# A nanobody against a DUF177 domain-containing protein

The target is a DUF177 domain-containing protein from Verrucomicrobiota, possibly a single domain of it: MKLNELKTILRSHPSAYPRFILPDGDQVAAHFHITEVGHVTKRFIDCGGTLHDKADTCLLGTYVADDVEHRLDAGTFAKILDLGAQVLPHDDLDVEVEYDCCVVAQYPVTTARVAGEQIELQLGEKHTDCLAKEKCGIDGEGCGSGETAETAAAPSCC

The starting binder is a nanobody (VHH): QVQLQESGGGLVQSGGSLRLSCAASRNIVSRALMGWYRQAPGNQRELVASIGAGDKTNYVDSVKGRFTISRDIAENTVYLQMNSLNPEDTAVYYCKGQWLSGGYLNEYWGKGTQVTVSS

The predicted pose of the binder on its target:
Amino acid sequence: MKLNELKTILRSHPSAYPRFILPDGDQVAAHFHITEVGHVTKRFIDCGGTLHDKADTCLLGTYVADDVEHRLDAGTFAKILDLGAQVLPHDDLDVEVEYDCCVVAQYPVTTARVAGEQIELQLGEKHTDCLAKEKCGIDGEGCGSGETAETAAAPSCC
Amino acid sequence: QVQLQESGGGLVQSGGSLRLSCAASRNIVSRALMGWYRQAPGNQRELVASIGAGDKTNYVDSVKGRFTISRDIAENTVYLQMNSLNPEDTAVYYCKGQWLSGGYLNEYWGKGTQVTVSS
Repeated sequence: MKLNELKTILRSHPSAYPRFILPDGDQVAAHFHITEVGHVTKRFIDCGGTLHDKADTCLLGTYVADDVEHRLDAGTFAKILDLGAQVLPHDDLDVEVEYDCCVVAQYPVTTARVAGEQIELQLGEKHTDCLAKEKCGIDGEGCGSGETAETAAAPSCC
Repeated sequence: QVQLQESGGGLVQSGGSLRLSCAASRNIVSRALMGWYRQAPGNQRELVASIGAGDKTNYVDSVKGRFTISRDIAENTVYLQMNSLNPEDTAVYYCKGQWLSGGYLNEYWGKGTQVTVSS
């Protein structure tokens, strides 16, 4: 989900309450805070030796404290996201949420659904993969037909 | 509490220029996302320009190349230089400051200053 899409949904329902739904169906506590709006870039060499230039994301830091009565409405959430103008190059960035359950993990925001007084923000899973799947065998011949394969299901968090 | 006070509005002929100022009562201009908004009669308030950390600026397309936002951290003041004004720029202009503290949004608005562009 792109940041501009998220902002649009939030501004369209300013009195609704966003809720993050974890991949296992559990929810982040209703009294969560958004504490960071960050720009994350990744530049790397893959296992086939290819340079991958930027993968840019908007990363939202979350925090759950003792203020159990706190509720973040969609209008306020959109205003917090607007603070990202200071660090983000544009709003056409994928949104991820950083959350500390068992370990600190980063979850893509996949979909949003308006459900009565709530906006359900579905979090997805990230999987490791090999980006150079066409890599040849020992002799350097073409390993493949160029097919990609799913290797494993993502592990559960918490 | 933070107070924001706009000044520099007024009546100007089409093609003219104005410089708006927004003075903050506390030292917040260096840490806040500062913005100029405008509201014409019968319309919603809209962002015009913003300035934040590292003097990073953003502009709405309709003012790019004509308006310049800037700040003076030492004077705790934000400016909007408005050039090549046209009647469609006629509005009340508001200063806004916003920042996070302890996970909570702080947001303050000025009272506004009228800008009127005559044909």

Residues are numbered sequentially along each chain, without an antibody numbering scheme. Every structure and binding outcome described here is a computational prediction, and none is a measurement.

## The site

One side of the target site is helical and includes T76, K79, I80, L83, A85 and Q86, followed by loop residue L88. The other side is formed by strand residues H33, T35 and Y63, with D67 and H70 in a loop.

The nanobody's CDR1 and CDR2 meet the target around Q86, through L33, A53 and K56. Its CDR3 spans both sides: Q98, L100, L105 and E107 face the helical part, while G103 and Y104 lie by target H33.

Each variant is built on, and compared with, the reference, meaning the top design up to that point. Mutations always refer to the binder.

## Q98H

Q98H is predicted to boost binding. The original glutamine in CDR3 hydrogen-bonds to the backbone of target K79 and rests against L83, and histidine does both as well. The contacts therefore do not explain the gain, though a flat ring with fewer rotatable bonds may hold the same arrangement more easily. Q98H is carried forward in the new reference.

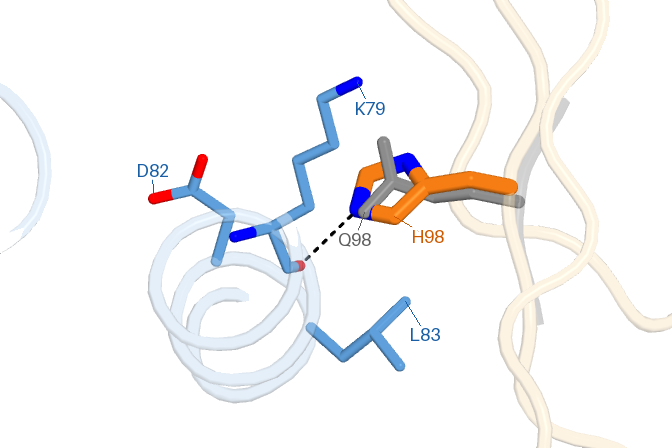
Q98H near target K79, D82 and L83, with the old side chain in gray, the new one in orange and target residues in blue. In every panel, a dashed line is a polar contact in that particular model; the discussion ignores those that don't recur across predictions.

## H98W + L105Q

With H98W + L105Q, the modelled interaction gets much weaker, and the binder has no reliable placement. In the reference, H98 bonds to the target's K79 backbone, while L105, also in CDR3, lies against T76, K79 and I80. Tryptophan may be too large for the first site, and glutamine too polar for a surface of methyl and methylene groups. Either could be responsible, and neither is kept.

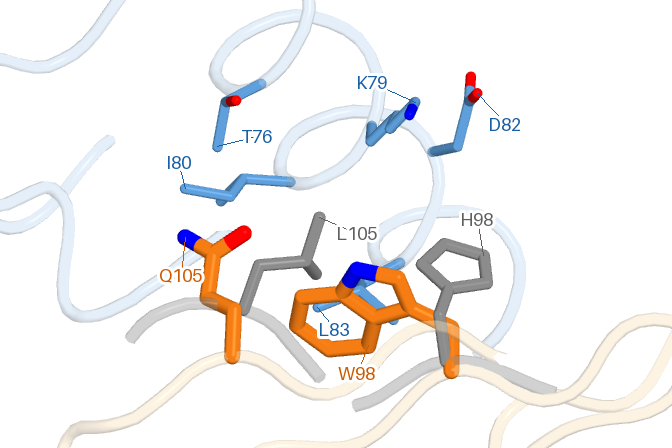
H98W + L105Q overlaid on the reference pose, with target T76, K79, I80 and L83.

## L33V + N58A

L33V + N58A comes out far behind in the prediction. Binder L33 in CDR1 normally touches target L83 and Q86, and N58 in CDR2 hydrogen-bonds to the backbone of target A85. Valine has a shorter reach than leucine, and alanine has no side-chain group to make that bond. The variant yields no trustworthy complex, so the two possible losses cannot be separated.

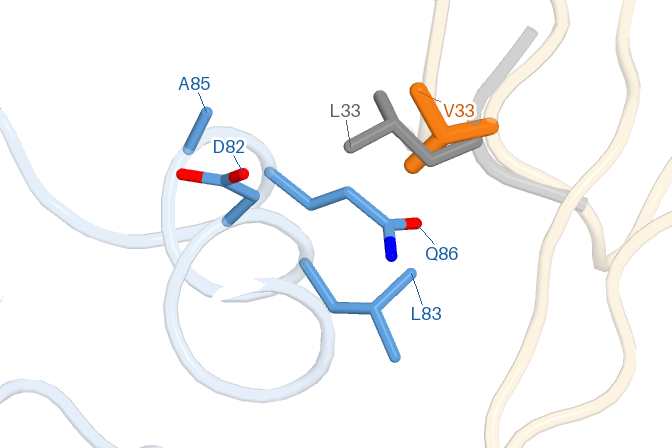
L33V beside target L83, A85 and Q86.

## E107A

E107A is expected to reduce affinity sharply. The CDR3 glutamate lies along target K79 and forms a salt bridge with it. Alanine removes both the negative charge and most of the side chain, and the model no longer settles on a binding position. Because this is a lone mutation, it is good evidence that pairing with K79 helps anchor the loop.

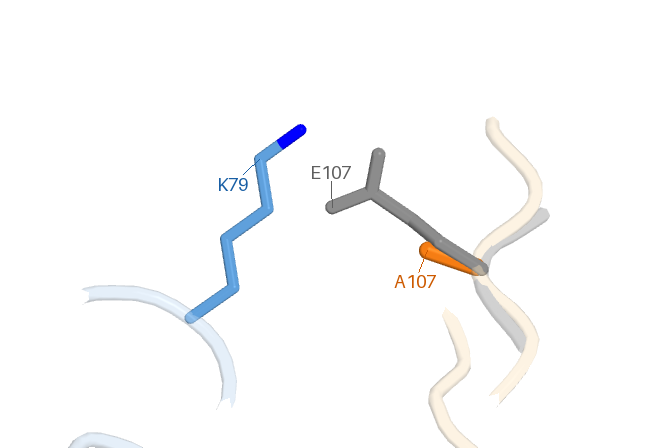
E107A overlaid on the reference pose, next to target K79.

## G103Q

G103Q leaves predicted binding essentially unchanged. Glycine at this CDR3 position uses its backbone to hydrogen-bond with target H33. Glutamine keeps that bond, adds contact with H33 and Y63, and hydrogen-bonds to D67.

There is evidently room for a side chain here, but extra contacts do not guarantee a gain. The cost of ordering a flexible polar group and stripping away its water may cancel the benefit. The reference keeps G103.

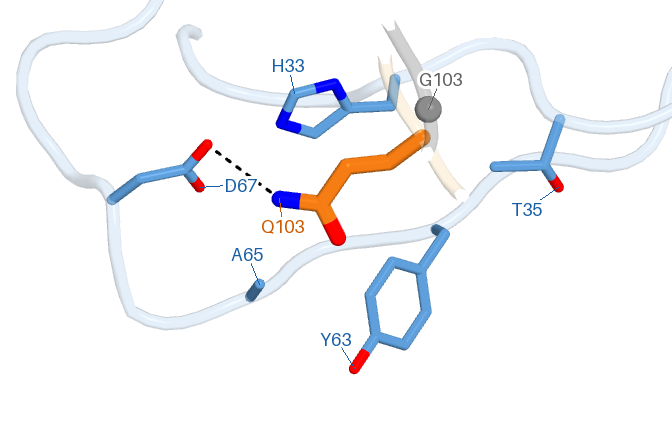
G103Q among target H33, Y63 and D67.

## Y104D

Y104D underperforms in silico. The CDR3 tyrosine sits against target H33 and H70 and hydrogen-bonds to D67. Aspartate only grazes the histidines and loses the bond. It is probably too short to replace the ring, and its negative charge is an unpromising match for D67. Tyrosine stays.

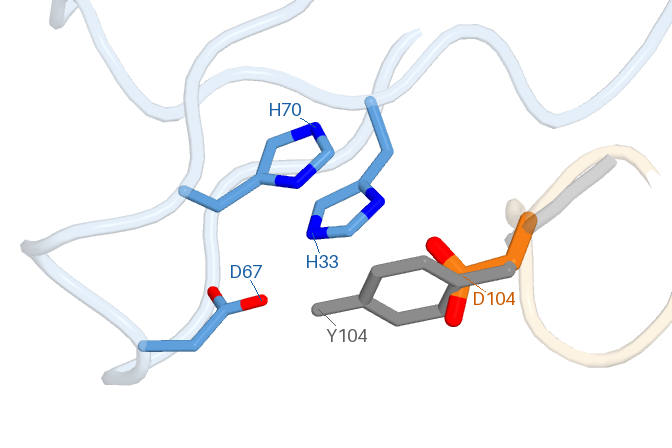
Y104D with target H33, D67 and H70.

## L100F

L100F is predicted to diminish binding severely. In the reference, this CDR3 leucine nestles against target I80 and L83, an aliphatic patch well suited to it. Phenylalanine is also hydrophobic, yet the variant has no dependable docked structure. The likely lesson is that shape matters along with hydrophobicity, since a broad, rigid ring may not fit where a branched chain does.

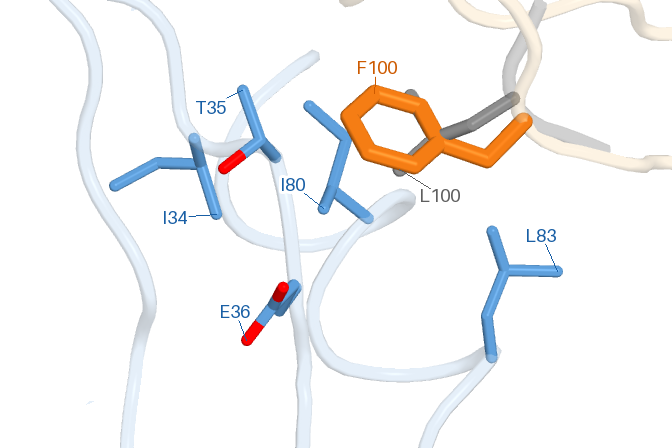
L100F near target T35, I80 and L83.

## K56V + H98Y

The pair K56V + H98Y falls well behind the reference in the prediction. K56 in CDR2 hydrogen-bonds to the backbone of target A85 and L88 and leans on Q86, whereas valine only brushes A85 and Q86. Tyrosine at 98 still meets target L83 but lacks histidine's bond to the K79 backbone. Binder A53 also loses its packing against Q86.

Backbone carbonyls need a donor in the right place. Valine's side chain has none, and tyrosine's hydroxyl probably reaches too far. Both mutations remove such bonds, so neither can be assigned the whole loss.

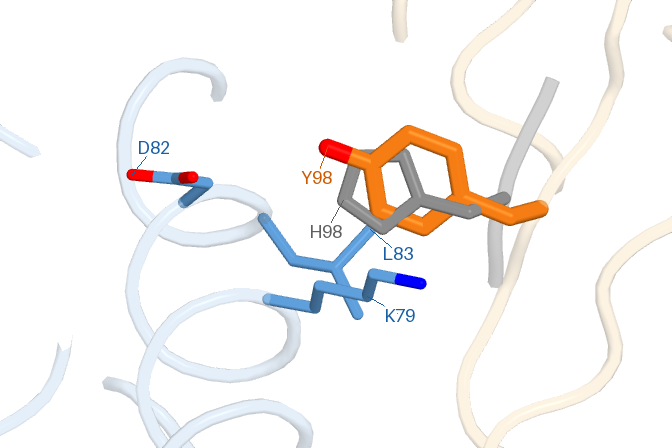
H98Y beside target K79, D82 and L83.

## H98K

The modelled interaction gets far weaker with H98K, leaving no credible pose. Lysine could in principle replace histidine as a donor to the target's K79 backbone, but it is longer, more flexible and positively charged beside another lysine. Taken with the other variants at 98, this suggests a preference for a medium-sized, largely neutral donor that can also rest on L83.

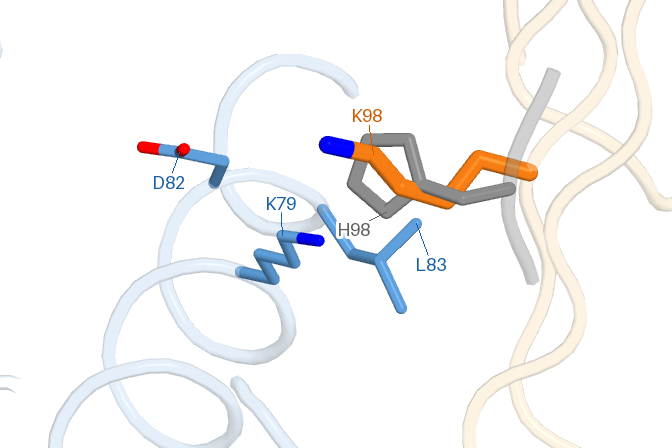
H98K with target K79, D82 and L83.

## Y104S

Y104S is expected to reduce affinity. Serine retains a hydroxyl but makes no lasting contact with the target, giving up tyrosine's contacts with H33 and H70 and its bond to D67. Since a neutral residue loses ground here just as aspartate does, charge is unlikely to be the whole explanation. The ring probably serves both as a contact surface and as a spacer that positions the hydroxyl.

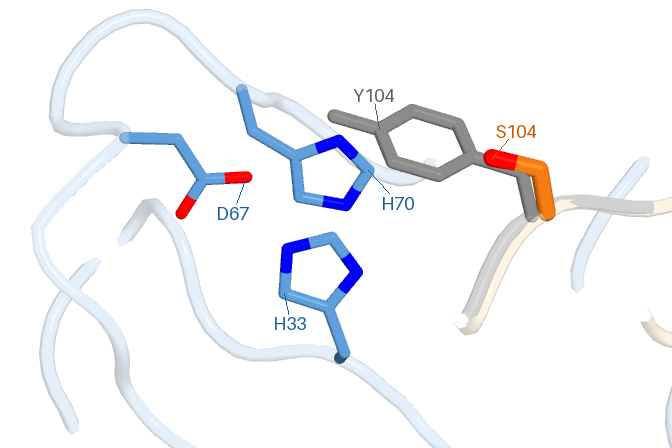
Y104S near target H33, D67 and H70.

## L100A + Y104R

L100A + Y104R underperforms heavily in silico, and its placement on the target is uncertain. Alanine removes most of the side chain that covers target I80 and L83. Arginine might in principle pair with D67, but it replaces the ring that lies against H33 and H70. With both sides of the site disturbed, this variant cannot tell us how arginine would fare alone.

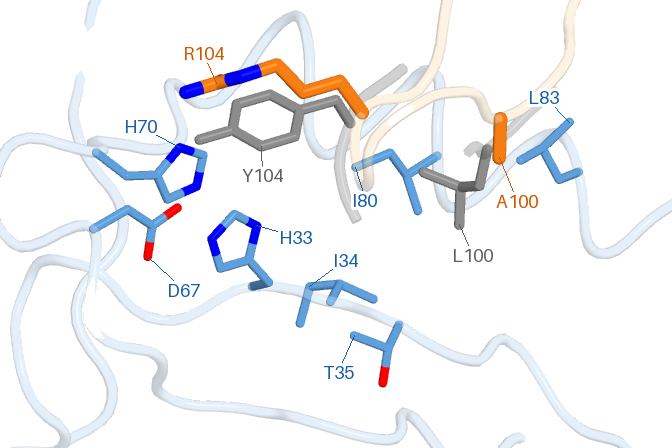
L100A + Y104R overlaid on the reference pose, with target H33, D67, H70, I80 and L83.

## L33I + Y104F

Predicted binding drops steeply with L33I + Y104F, and no convincing complex emerges. Isoleucine branches closer to the backbone than leucine, which may spoil the fit against target L83 and Q86. Phenylalanine keeps the ring at 104 but lacks the hydroxyl that bonds to target D67. The individual effects are unresolved, but together they show that conservative-looking mutations can be costly.

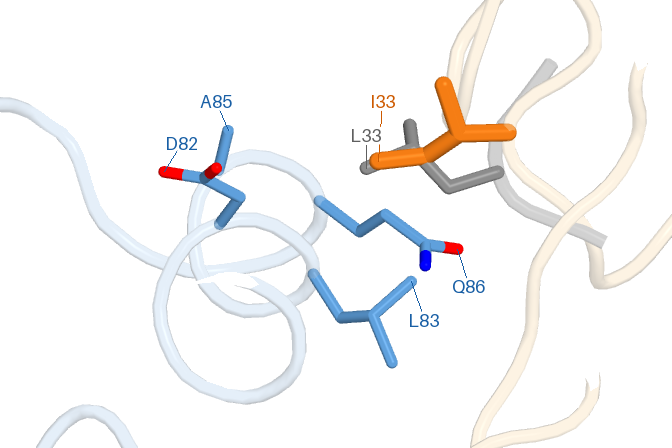
L33I against target L83, A85 and Q86.

## G52L + L100M

G52L + L100M is predicted to diminish binding greatly. G52 in CDR2 only skims target Q86, and leucine there gains contact with A85 and Q86. Methionine at 100 retains leucine's contacts with target I80 and L83.

The losses appear elsewhere: binder L33 parts from L83 and Q86, and A53 loses its backbone hydrogen bond to Q86. Added bulk at 52 may wedge these neighbours away, although a contribution from methionine cannot be excluded.

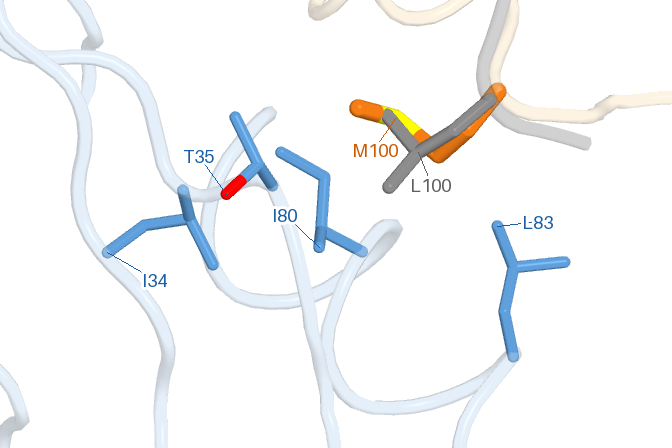
L100M with target T35, I80 and L83.

## A53L + G103L

A53L + G103L is expected to enhance affinity. In CDR2, leucine at 53 preserves alanine's backbone bond to target Q86 and its contact with that residue. In CDR3, leucine at 103 preserves the backbone bond to target H33 and adds packing against H33 and Y63.

Both mutations add nonpolar surface while leaving the backbone bonds intact. Leucine may cover the target's rings at a lower desolvation cost than glutamine at 103, but neither mutation is tested alone, so the credit belongs to the pair. Both join H98 in the new reference.

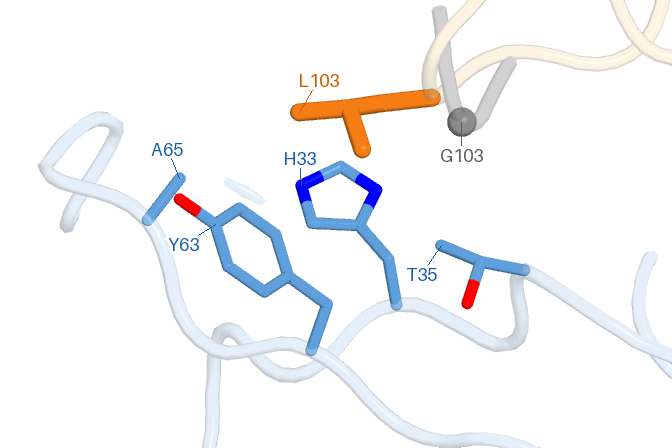
G103L beside target H33, T35 and Y63.

## Y104N

Y104N comes out behind in the prediction. In the current reference, tyrosine touches target H33 and hydrogen-bonds to D67. Asparagine holds no persistent contact, and binder H98 also loses its packing against target K79. As with aspartate and serine, a short polar side chain seems unable to span the gap, so Y104 remains.

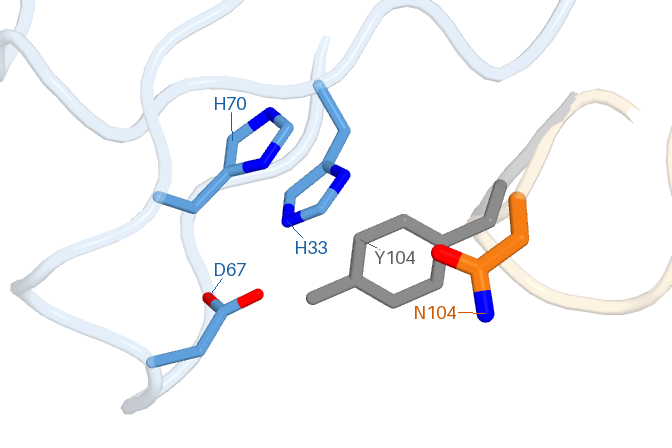
Y104N near target H33, D67 and H70.

## G102R + L103G

With G102R + L103G, the modelled interaction becomes much weaker. Neither glycine nor arginine at CDR3 position 102 engages the target consistently. Returning 103 to glycine keeps the backbone bond to target H33 but gives up the packing against H33 and Y63, and binder H98 again loses its packing against K79.

The result is consistent with a useful role for L103, but replacing G102 could also restrict the loop's shape. Neither mutation is adopted.

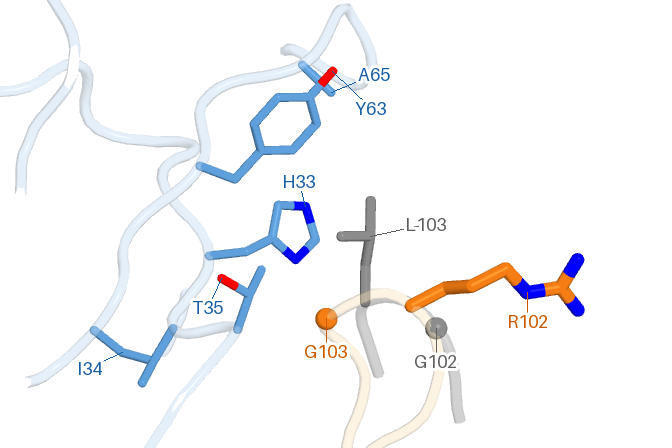
G102R + L103G with target H33, T35 and Y63.

## The resulting design

The best design carries A53L + Q98H + G103L. It outperforms the starting nanobody by a wide margin in silico, and its interface is predicted with confidence.

Its sequence is: QVQLQESGGGLVQSGGSLRLSCAASRNIVSRALMGWYRQAPGNQRELVASIGLGDKTNYVDSVKGRFTISRDIAENTVYLQMNSLNPEDTAVYYCKGHWLSGLYLNEYWGKGTQVTVSS

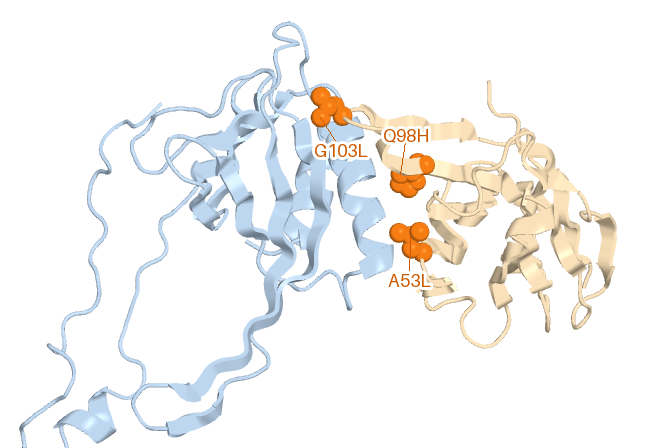
The whole final complex, with the target in pale blue, the binder in pale orange and the side chains that differ from the start as orange spheres.

## What this target wants from a binder

On the helical side, the predictions favor an acidic residue at binder position 107 to pair with target K79, a compact donor such as histidine at 98 for the K79 backbone, and leucine at 100 against T35, I80 and L83. Single mutations support each of these choices. Leucine at 105 also appears suited to T76, K79 and I80, though it is changed only as part of a pair.

On the strand side, they favor tyrosine at 104, long enough to lie against target H33 and bond to D67. Position 103 bonds to H33 through its backbone and has room for a side chain against H33 and Y63. Leucine there is favored together with leucine at 53, beside target Q86.

Around Q86, the evidence comes from paired mutations. It favors keeping binder L33 for nonpolar contact, K56 and N58 as donors to the target backbone, and a small residue at 52.

The predictions disfavor alanine at 107, lysine at 98, phenylalanine at 100 and short polar residues at 104. Large aromatics at 98 and arginine at 102 also warrant caution. Added bulk looks most promising where it leaves the existing backbone hydrogen bonds and neighbouring contacts in place.